Mutational analysis of a nanobody designed against methylmalonic aciduria and homocystinuria type D protein

The target was methylmalonic aciduria and homocystinuria type D protein from Cyanophyceae, or possibly one domain of it: MQYSIHPPTPFLLRHRDKLLPEWSCSIGSVLVMLQHSGCSLVKRTDTTEARKNQLRQNFLALADKIAACLHGSGHWADVFDPKTGLPIYSKPGILELDDVAVVCACLGYDTVQVEGCSVIVHPTWGTAVYPSVVVASADPERVQRVVNSLMVGGWVENISLRRERSEYHHSFKGCGSLIQ

The starting nanobody, numbered sequentially rather than by an antibody scheme, was: EVQLVESGGGLVQPGGSLRLSCAASGVIDNIRLVGWFRQAPGKGREFVATHFKIDGEDRTNYADSVKGRFTISRDNAGNSVYLQMNSLRAEDTAVYYCLFVRSPYSREYGHGGYWGQGTQVTVSS

The two are predicted to dock like this:
Amino acid sequence: MQYSIHPPTPFLLRHRDKLLPEWSCSIGSVLVMLQHSGCSLVKRTDTTEARKNQLRQNFLALADKIAACLHGSGHWADVFDPKTGLPIYSKPGILELDDVAVVCACLGYDTVQVEGCSVIVHPTWGTAVYPSVVVASADPERVQRVVNSLMVGGWVENISLRRERSEYHHSFKGCGSLIQ
Amino acid sequence: EVQLVESGGGLVQPGGSLRLSCAASGVIDNIRLVGWFRQAPGKGREFVATHFKIDGEDRTNYADSVKGRFTISRDNAGNSVYLQMNSLRAEDTAVYYCLFVRSPYSREYGHGGYWGQGTQVTVSS
């Protein structure tokens, strides 16, 4: 599992009242979580739907722990259900969150179009990726401290800063298609 | 609709004590967090104290301004939450609100947070 913590995207700032109508404060941070699905999630089959549901349950369990710590510290936090795009701790608004759009805005990953749907292309997992989103009123540093307190043991990879800095110097291997 | 009712507010001298109570009017299954917030005139609602569970482990958290003076507690049934306020100061004057938050994984999941109507605490010097 990978995660990254970002300041709020322009879309989230512009549309907070439609996404989170009960919130009386600004979104201060976005937590993106990515799970390796073990298979491409492009096609809708019984196998891929069962895998998505398992990954959704894994996310919701972990996100509830993160939200509990943030709520326990007096911050607003909500978890967007990856299945519905709606918040689970407050009254839903009229707008559903698109997790793919959030990942693209925060991480700059490519997408492919498959039958009218946008699918994330993860740099190492390809289309075998399940995205999910948490928002909080706390700033990214506060959210990082909460995540650090819950995720001792290294089974969750932070990609917020390490990817941007370390991969820049090692990304060129003499193939013209790898210019970044 | 379940309602939260606060009680135990009032007027007290500096250095005095009060005990706030908050009770739910019905059953709220799978409560993972209870807490107290306060709002002074002309200010936003601020965090005071929480009691919450992570992985079956109980935790408490306090605002720095109240640590060592205030104690949050919860009854065994989990339907009531209390705030013992000792060594009260003029700056503690506010309307105090209780909060209950339920786990999103309850089969009876609906609205996740419940707020009380508030109880006034006044510390006069």

All structures and effects on binding were computed, and none was measured.

The first variant combined S103D and Y105R in CDR3. Ser103 had grazed the target's Asp64, while Tyr105 lay against Leu60, Ala61 and Asp64 and hydrogen-bonded to the backbone of the first two. Predicted affinity decreased. The complex could not be modelled reliably; a carboxylate near Asp64 may have been repelled, but the two mutations were not separated.

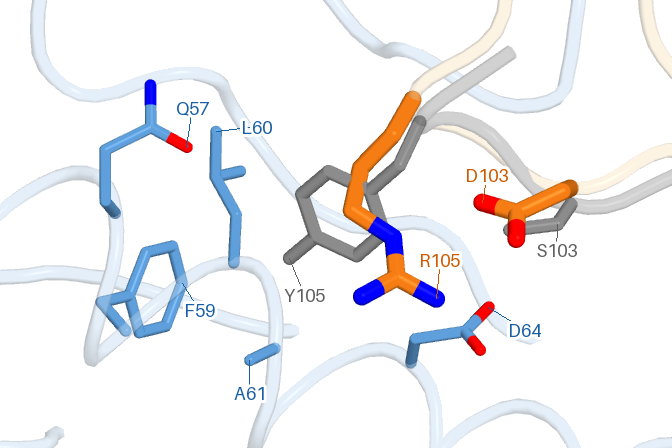
S103D and Y105R beside the target's Leu60, Ala61 and Asp64, with old side chains in gray, new ones in orange and target residues in blue. These views use one predicted model apiece and draw its polar contacts as dashes; the text follows the consensus of the predictions, so the two can differ.

R32L replaced a CDR1 arginine that formed a salt bridge with the target's Asp64, hydrogen-bonded to His71 and Tyr89, and contacted Ala68. The result was a predicted loss, with no dependable binding pose. Leucine's side chain can form none of those polar bonds, which suggested that they anchored the nanobody.

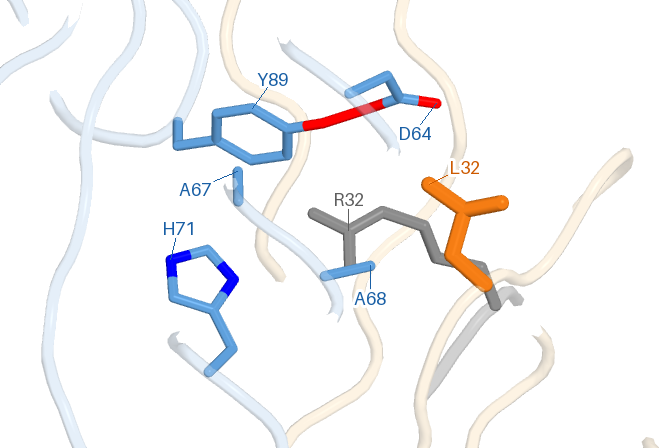
R32L among the target's Asp64, Ala68, His71 and Tyr89.

R32S, D55N and P104R altered that arginine, the CDR2 aspartate paired with the target's Lys65, and a CDR3 proline resting on Asp64, Ile88 and Tyr89. Together they were predicted to diminish binding sharply. The nanobody's placement became uncertain, plausibly because two salt bridges were removed at once.

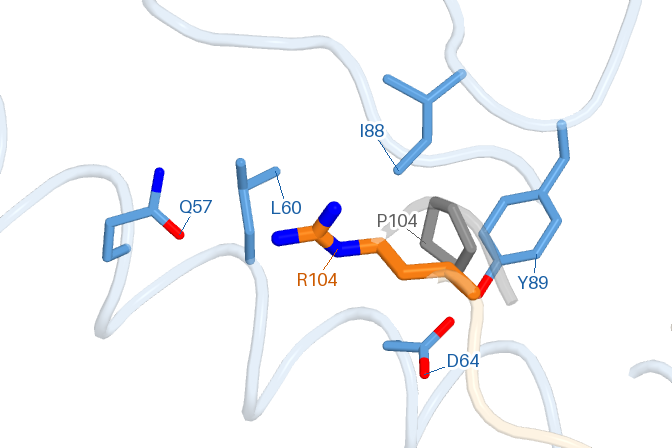
P104R near the target's Leu60, Asp64, Ile88 and Tyr89.

G112Y added a side chain to CDR3 where glycine had only brushed the target's Tyr89. Predicted affinity increased, and this variant became the working design. Tyr112 packed against Ile88 and Tyr89 and formed a main-chain hydrogen bond with Ile88, so the ring probably helped by covering a hydrophobic patch on this target loop.

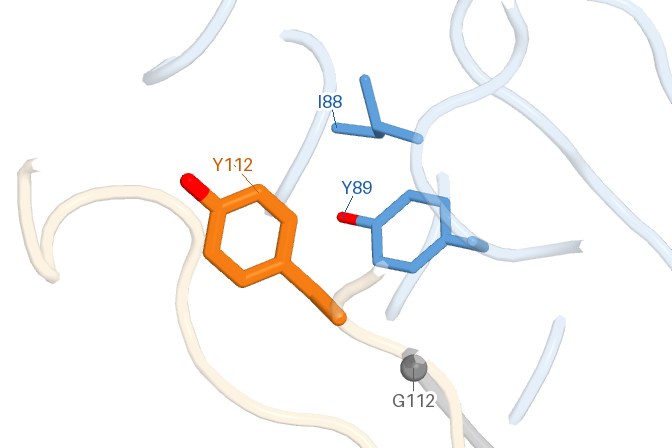
G112Y beside the target's Ile88 and Tyr89.

R107A and H111R followed, both in CDR3. Arg107 had no lasting contact, whereas His111 touched the target's Ser90 and Lys91 and hydrogen-bonded to the Ser90 backbone. The pair gave a predicted gain and was retained. Arg111 formed a salt bridge with the target's Glu22, Ala107 lightly met Gln57, and the framework's Arg45 came to rest on Trp76. The new charge pair offered one explanation, though neither mutation was tested alone.

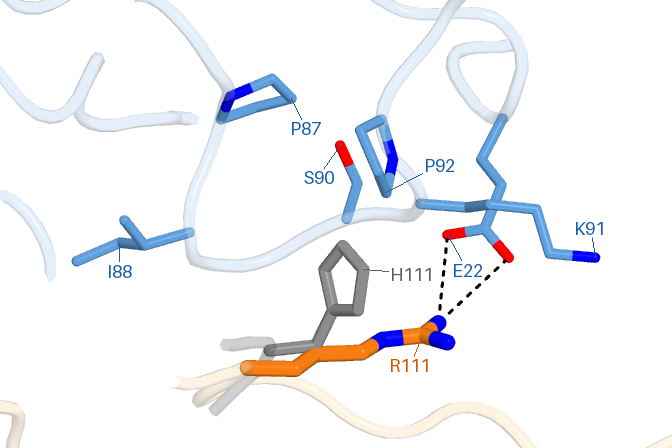
H111R near the target's Glu22, Ser90 and Lys91.

The next variant carried F52Y, V101I and P104A. Phe52 in CDR2 had covered the target's Ala68 and Gly72; in CDR3, Val101 touched Tyr89, and Pro104 touched Asp64 and Ile88. The set was predicted to boost binding, and all three were carried forward. Tyr52 kept only Gly72, but Ile101 reached His71 as well as Tyr89, and the Ala104 backbone hydrogen-bonded to Asp64. The longer aliphatic group and the backbone NH, which proline lacks, may both have contributed.

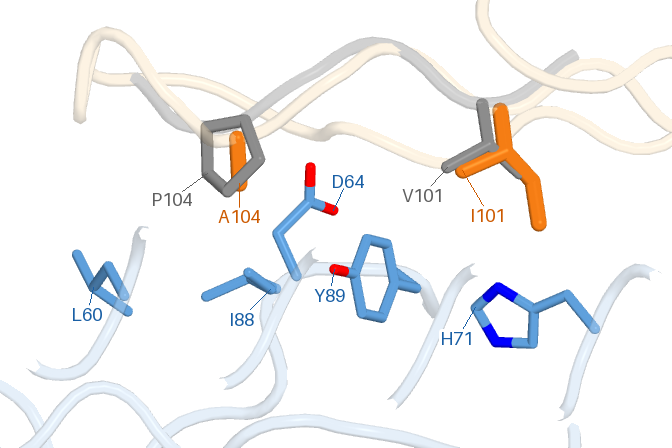
P104A and V101I with the target's Asp64, His71, Ile88 and Tyr89.

K53T changed a CDR2 lysine with no persistent target contact. Predicted affinity was essentially unchanged, and the mutation was not adopted. Threonine likewise stayed clear of the target.

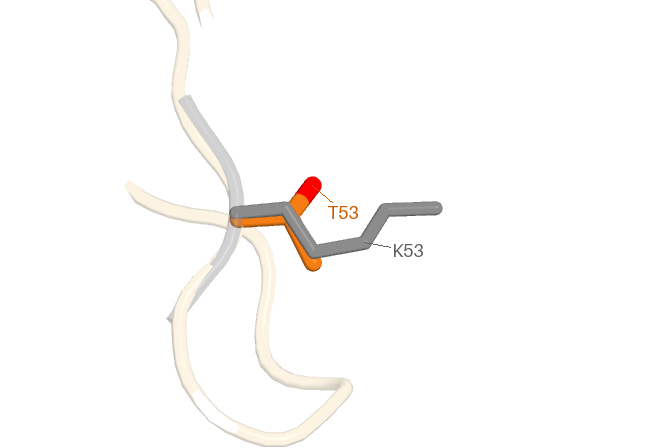
K53T, with no target residue close enough to be drawn.

S103A removed a hydroxyl that by then hydrogen-bonded to the target's Asp64. Binding was predicted to stay about level, so serine remained. Alanine only skimmed Asp64, implying that this bond was dispensable.

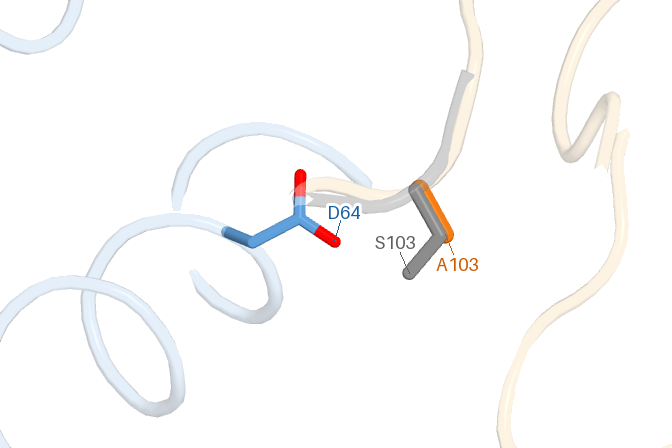
S103A beside the target's Asp64.

D29S, Y52W and I54L were introduced together. Asp29 in CDR1 made no steady contact, while in CDR2 Tyr52 lay on the target's Gly72 and Ile54 on Ala68 and Cys69. Predicted affinity increased, making this the working design. Ser29 remained off the interface, Trp52 stayed on Gly72 and Leu54 kept Cys69. In the framework, Phe37 gained contact with the target's Trp76 and Asn61 bonded to the Ser73 backbone. The nanobody may have seated itself better, but the contacts did not single out a responsible mutation.

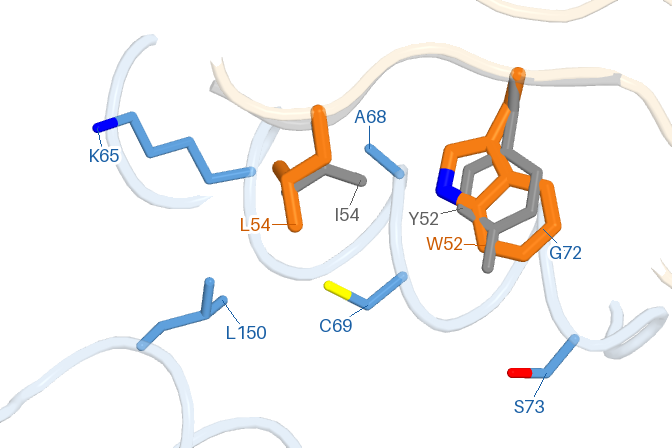
Y52W and I54L near the target's Ala68, Cys69 and Gly72.

L33P and Y105F changed a CDR1 leucine lying against the target's His71 and a tyrosine that now scarcely reached Asp64. A large predicted loss followed, and no trustworthy pose emerged. Proline may have distorted the backbone next to the nanobody's Arg32, although its effect was not isolated.

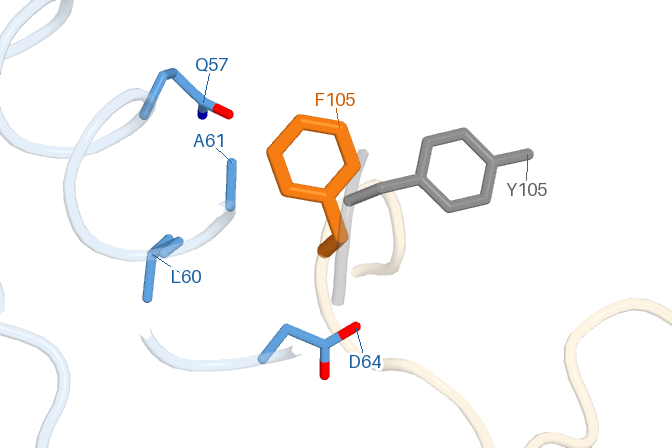
Y105F near the target's Leu60, Ala61 and Asp64.

I101T and Y112R replaced the isoleucine on the target's His71 and Tyr89 and the tyrosine on Ile88 and Tyr89. Predicted affinity decreased steeply. The pose shifted, Thr101 retained only a faint contact with His71, and Arg112 found no stable partner. The nanobody's Arg32 also lost its hydrogen bonds to His71 and Tyr89, suggesting that the hydrophobic packing had helped hold it in place.

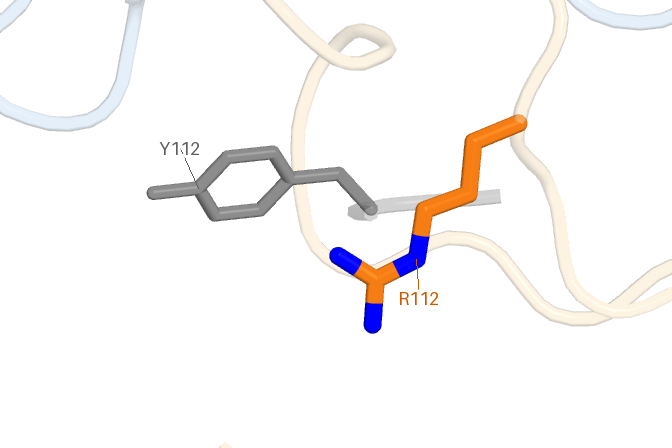
Y112R, with the old binder superimposed on the new pose and no target residue close enough to be drawn.

I101N altered the same isoleucine alone. It was predicted to diminish binding. Asn101 hydrogen-bonded to the target's His71 and still touched Tyr89, but a polar bond apparently could not replace nonpolar packing against these rings.

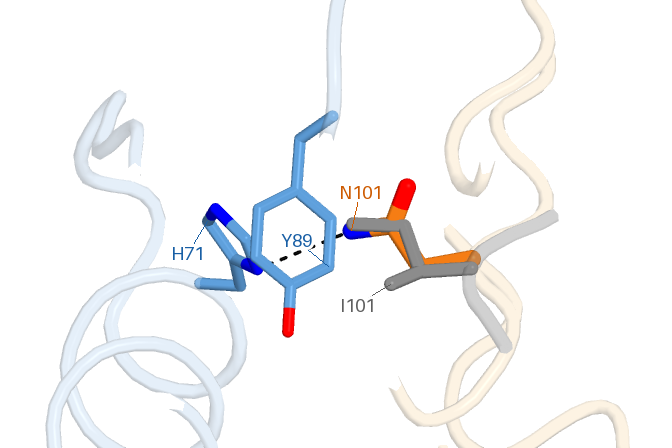
I101N with the target's His71 and Tyr89.

A104K lengthened the residue that sat against the target's Asp64 and bonded to it through the backbone. The predicted loss was large. Rather than pairing with Asp64, lysine lay against Leu60 and Ile88, and the backbone bond disappeared, as did the contact between the nanobody's Phe37 and the target's Trp76. A long, charged side chain seemed to fit poorly in these partly hydrophobic surroundings.

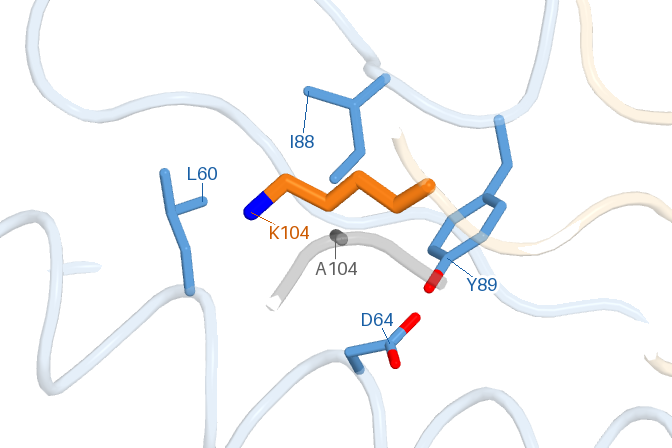
A104K among the target's Leu60, Asp64 and Ile88.

S103K and G113W replaced the serine bonded to the target's Asp64 and a CDR3 glycine that shared a main-chain hydrogen bond with Tyr89. Predicted affinity decreased markedly. Lys103 hardly reached Asp64, whereas Trp113 kept the main-chain bond and contacted His71, Trp76, Tyr89 and Ser90. The framework's Phe37 lost Trp76 and Arg45 lost a bond to the target's Ser24, so the indole may have displaced better contacts than it made.

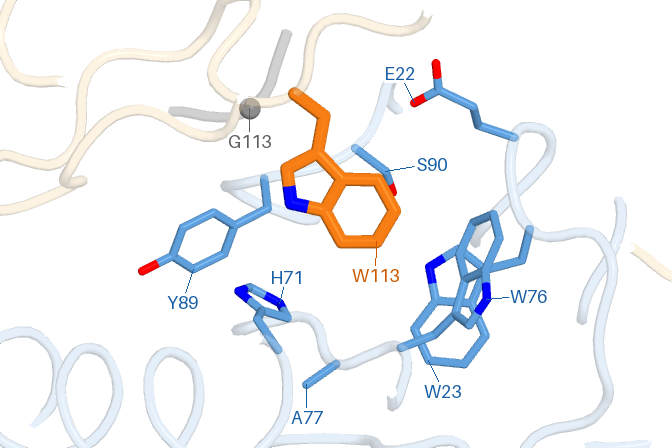
G113W among the target's His71, Trp76, Tyr89 and Ser90.

Y105N removed the ring that marginally touched the target's Asp64. No appreciable change in binding was predicted, and the working design was kept. Asn105 made no lasting contact, and the nanobody's Ser103 and Ala107 lost interactions with Asp64, Arg56 and Gln57. This stretch of CDR3 appeared to contribute little by this stage.

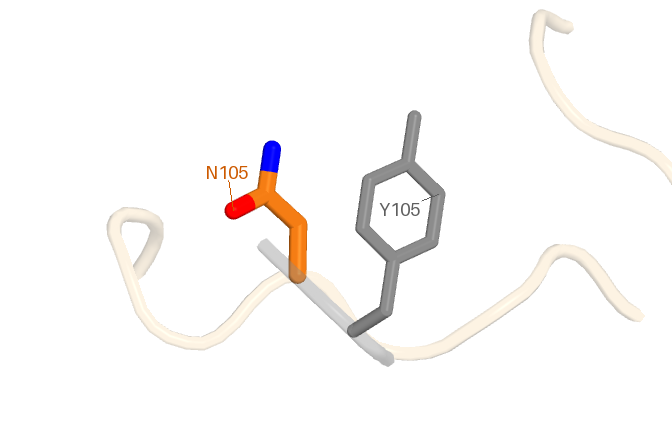
Y105N, with no target residue near enough to be shown.

L54G deleted the CDR2 side chain resting on the target's Cys69. This was predicted to diminish binding greatly. Glycine made no steady contact, probably leaving a hydrophobic spot uncovered and perhaps loosening the loop.

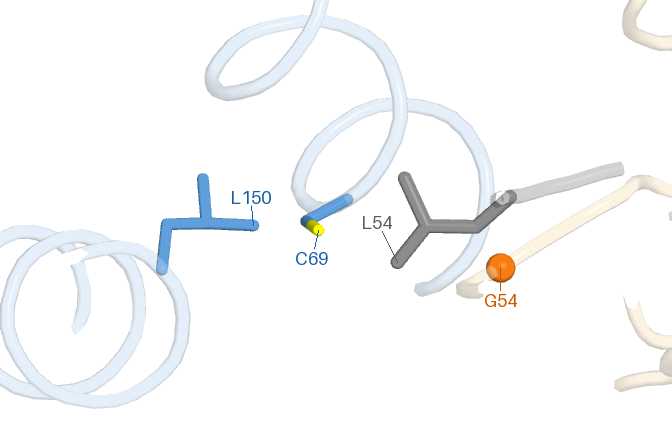
L54G beside the target's Cys69 and Leu150.

S103R, A104F and G110L enlarged three CDR3 residues: the serine and alanine bonded to the target's Asp64, and a glycine grazing Ile88. The combination produced a predicted loss. Phe104 kept the backbone bond and added Leu60 and Ala61, but Arg103 and Leu110 made only glancing contacts. The nanobody's Tyr109 lost its packing on the target's Arg56 and Lys83, possibly because the added bulk rearranged the loop.

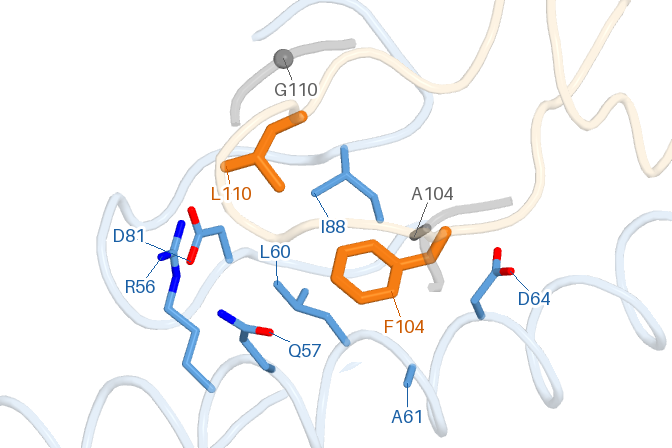
A104F and G110L near the target's Arg56, Leu60, Asp64 and Ile88.

R32Y, T50E and S103G changed the arginine engaging the target's Asp64, His71 and Tyr89, a CDR2 threonine bonded to the Gly72 backbone, and the serine bonded to Asp64. Predicted affinity decreased severely, and the binding mode was left unresolved. Losing the arginine was a likely cause, as with R32L, although glutamate may also have fitted badly against Gly72.

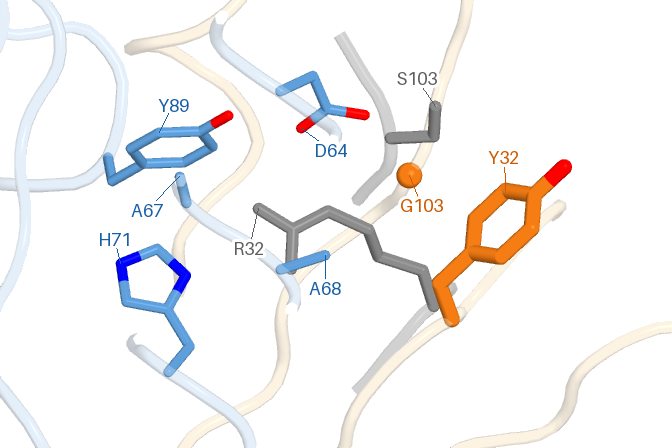
R32Y and S103G near the target's Asp64, His71 and Tyr89, with the variant superimposed on the earlier design's pose.

The best design overall carried D29S, F52W, I54L, V101I, P104A, R107A, H111R and G112Y relative to the start. It showed a large predicted gain and a confidently modelled interface, although Arg111 was no longer among its steady contacts.

Its sequence was: EVQLVESGGGLVQPGGSLRLSCAASGVISNIRLVGWFRQAPGKGREFVATHWKLDGEDRTNYADSVKGRFTISRDNAGNSVYLQMNSLRAEDTAVYYCLFIRSAYSAEYGRYGYWGQGTQVTVSS

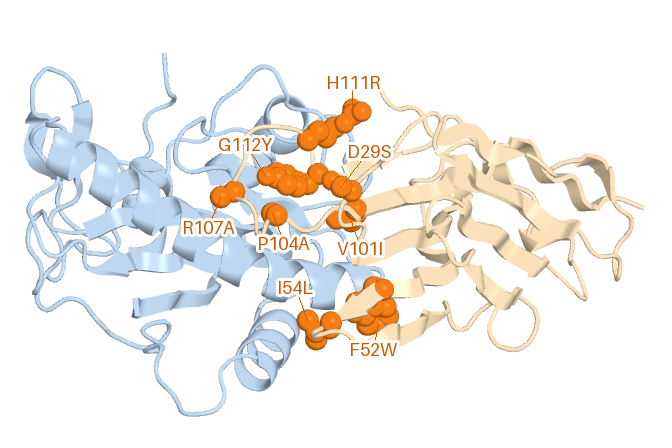
The final complex, with the target in pale blue, the nanobody in pale orange and side chains differing from the start as orange spheres.

The predictions favored a nanobody that gripped the target's helix around Asp64 to Gly72 together with the loop bearing Ile88 and Tyr89. They called for arginine at nanobody position 32 to link Asp64, His71 and Tyr89, an aliphatic residue at 101 against His71 and Tyr89, tyrosine at 112 over Ile88 and Tyr89, and a hydrophobic side chain at 54 on Cys69. The best design also had a small residue at 104 with its backbone bonded to Asp64, an aromatic at 52 over Gly72, Asp55 paired with Lys65, and framework contacts with Trp76. Nanobody positions 53, 103 and 105 tolerated the modest substitutions tested singly. The models disfavored replacing Arg32, polar residues at 101, lysine at 104 and glycine at 54; on the weaker evidence of combined mutations, they also argued against proline at 33, arginine at 112 and bulk at 113.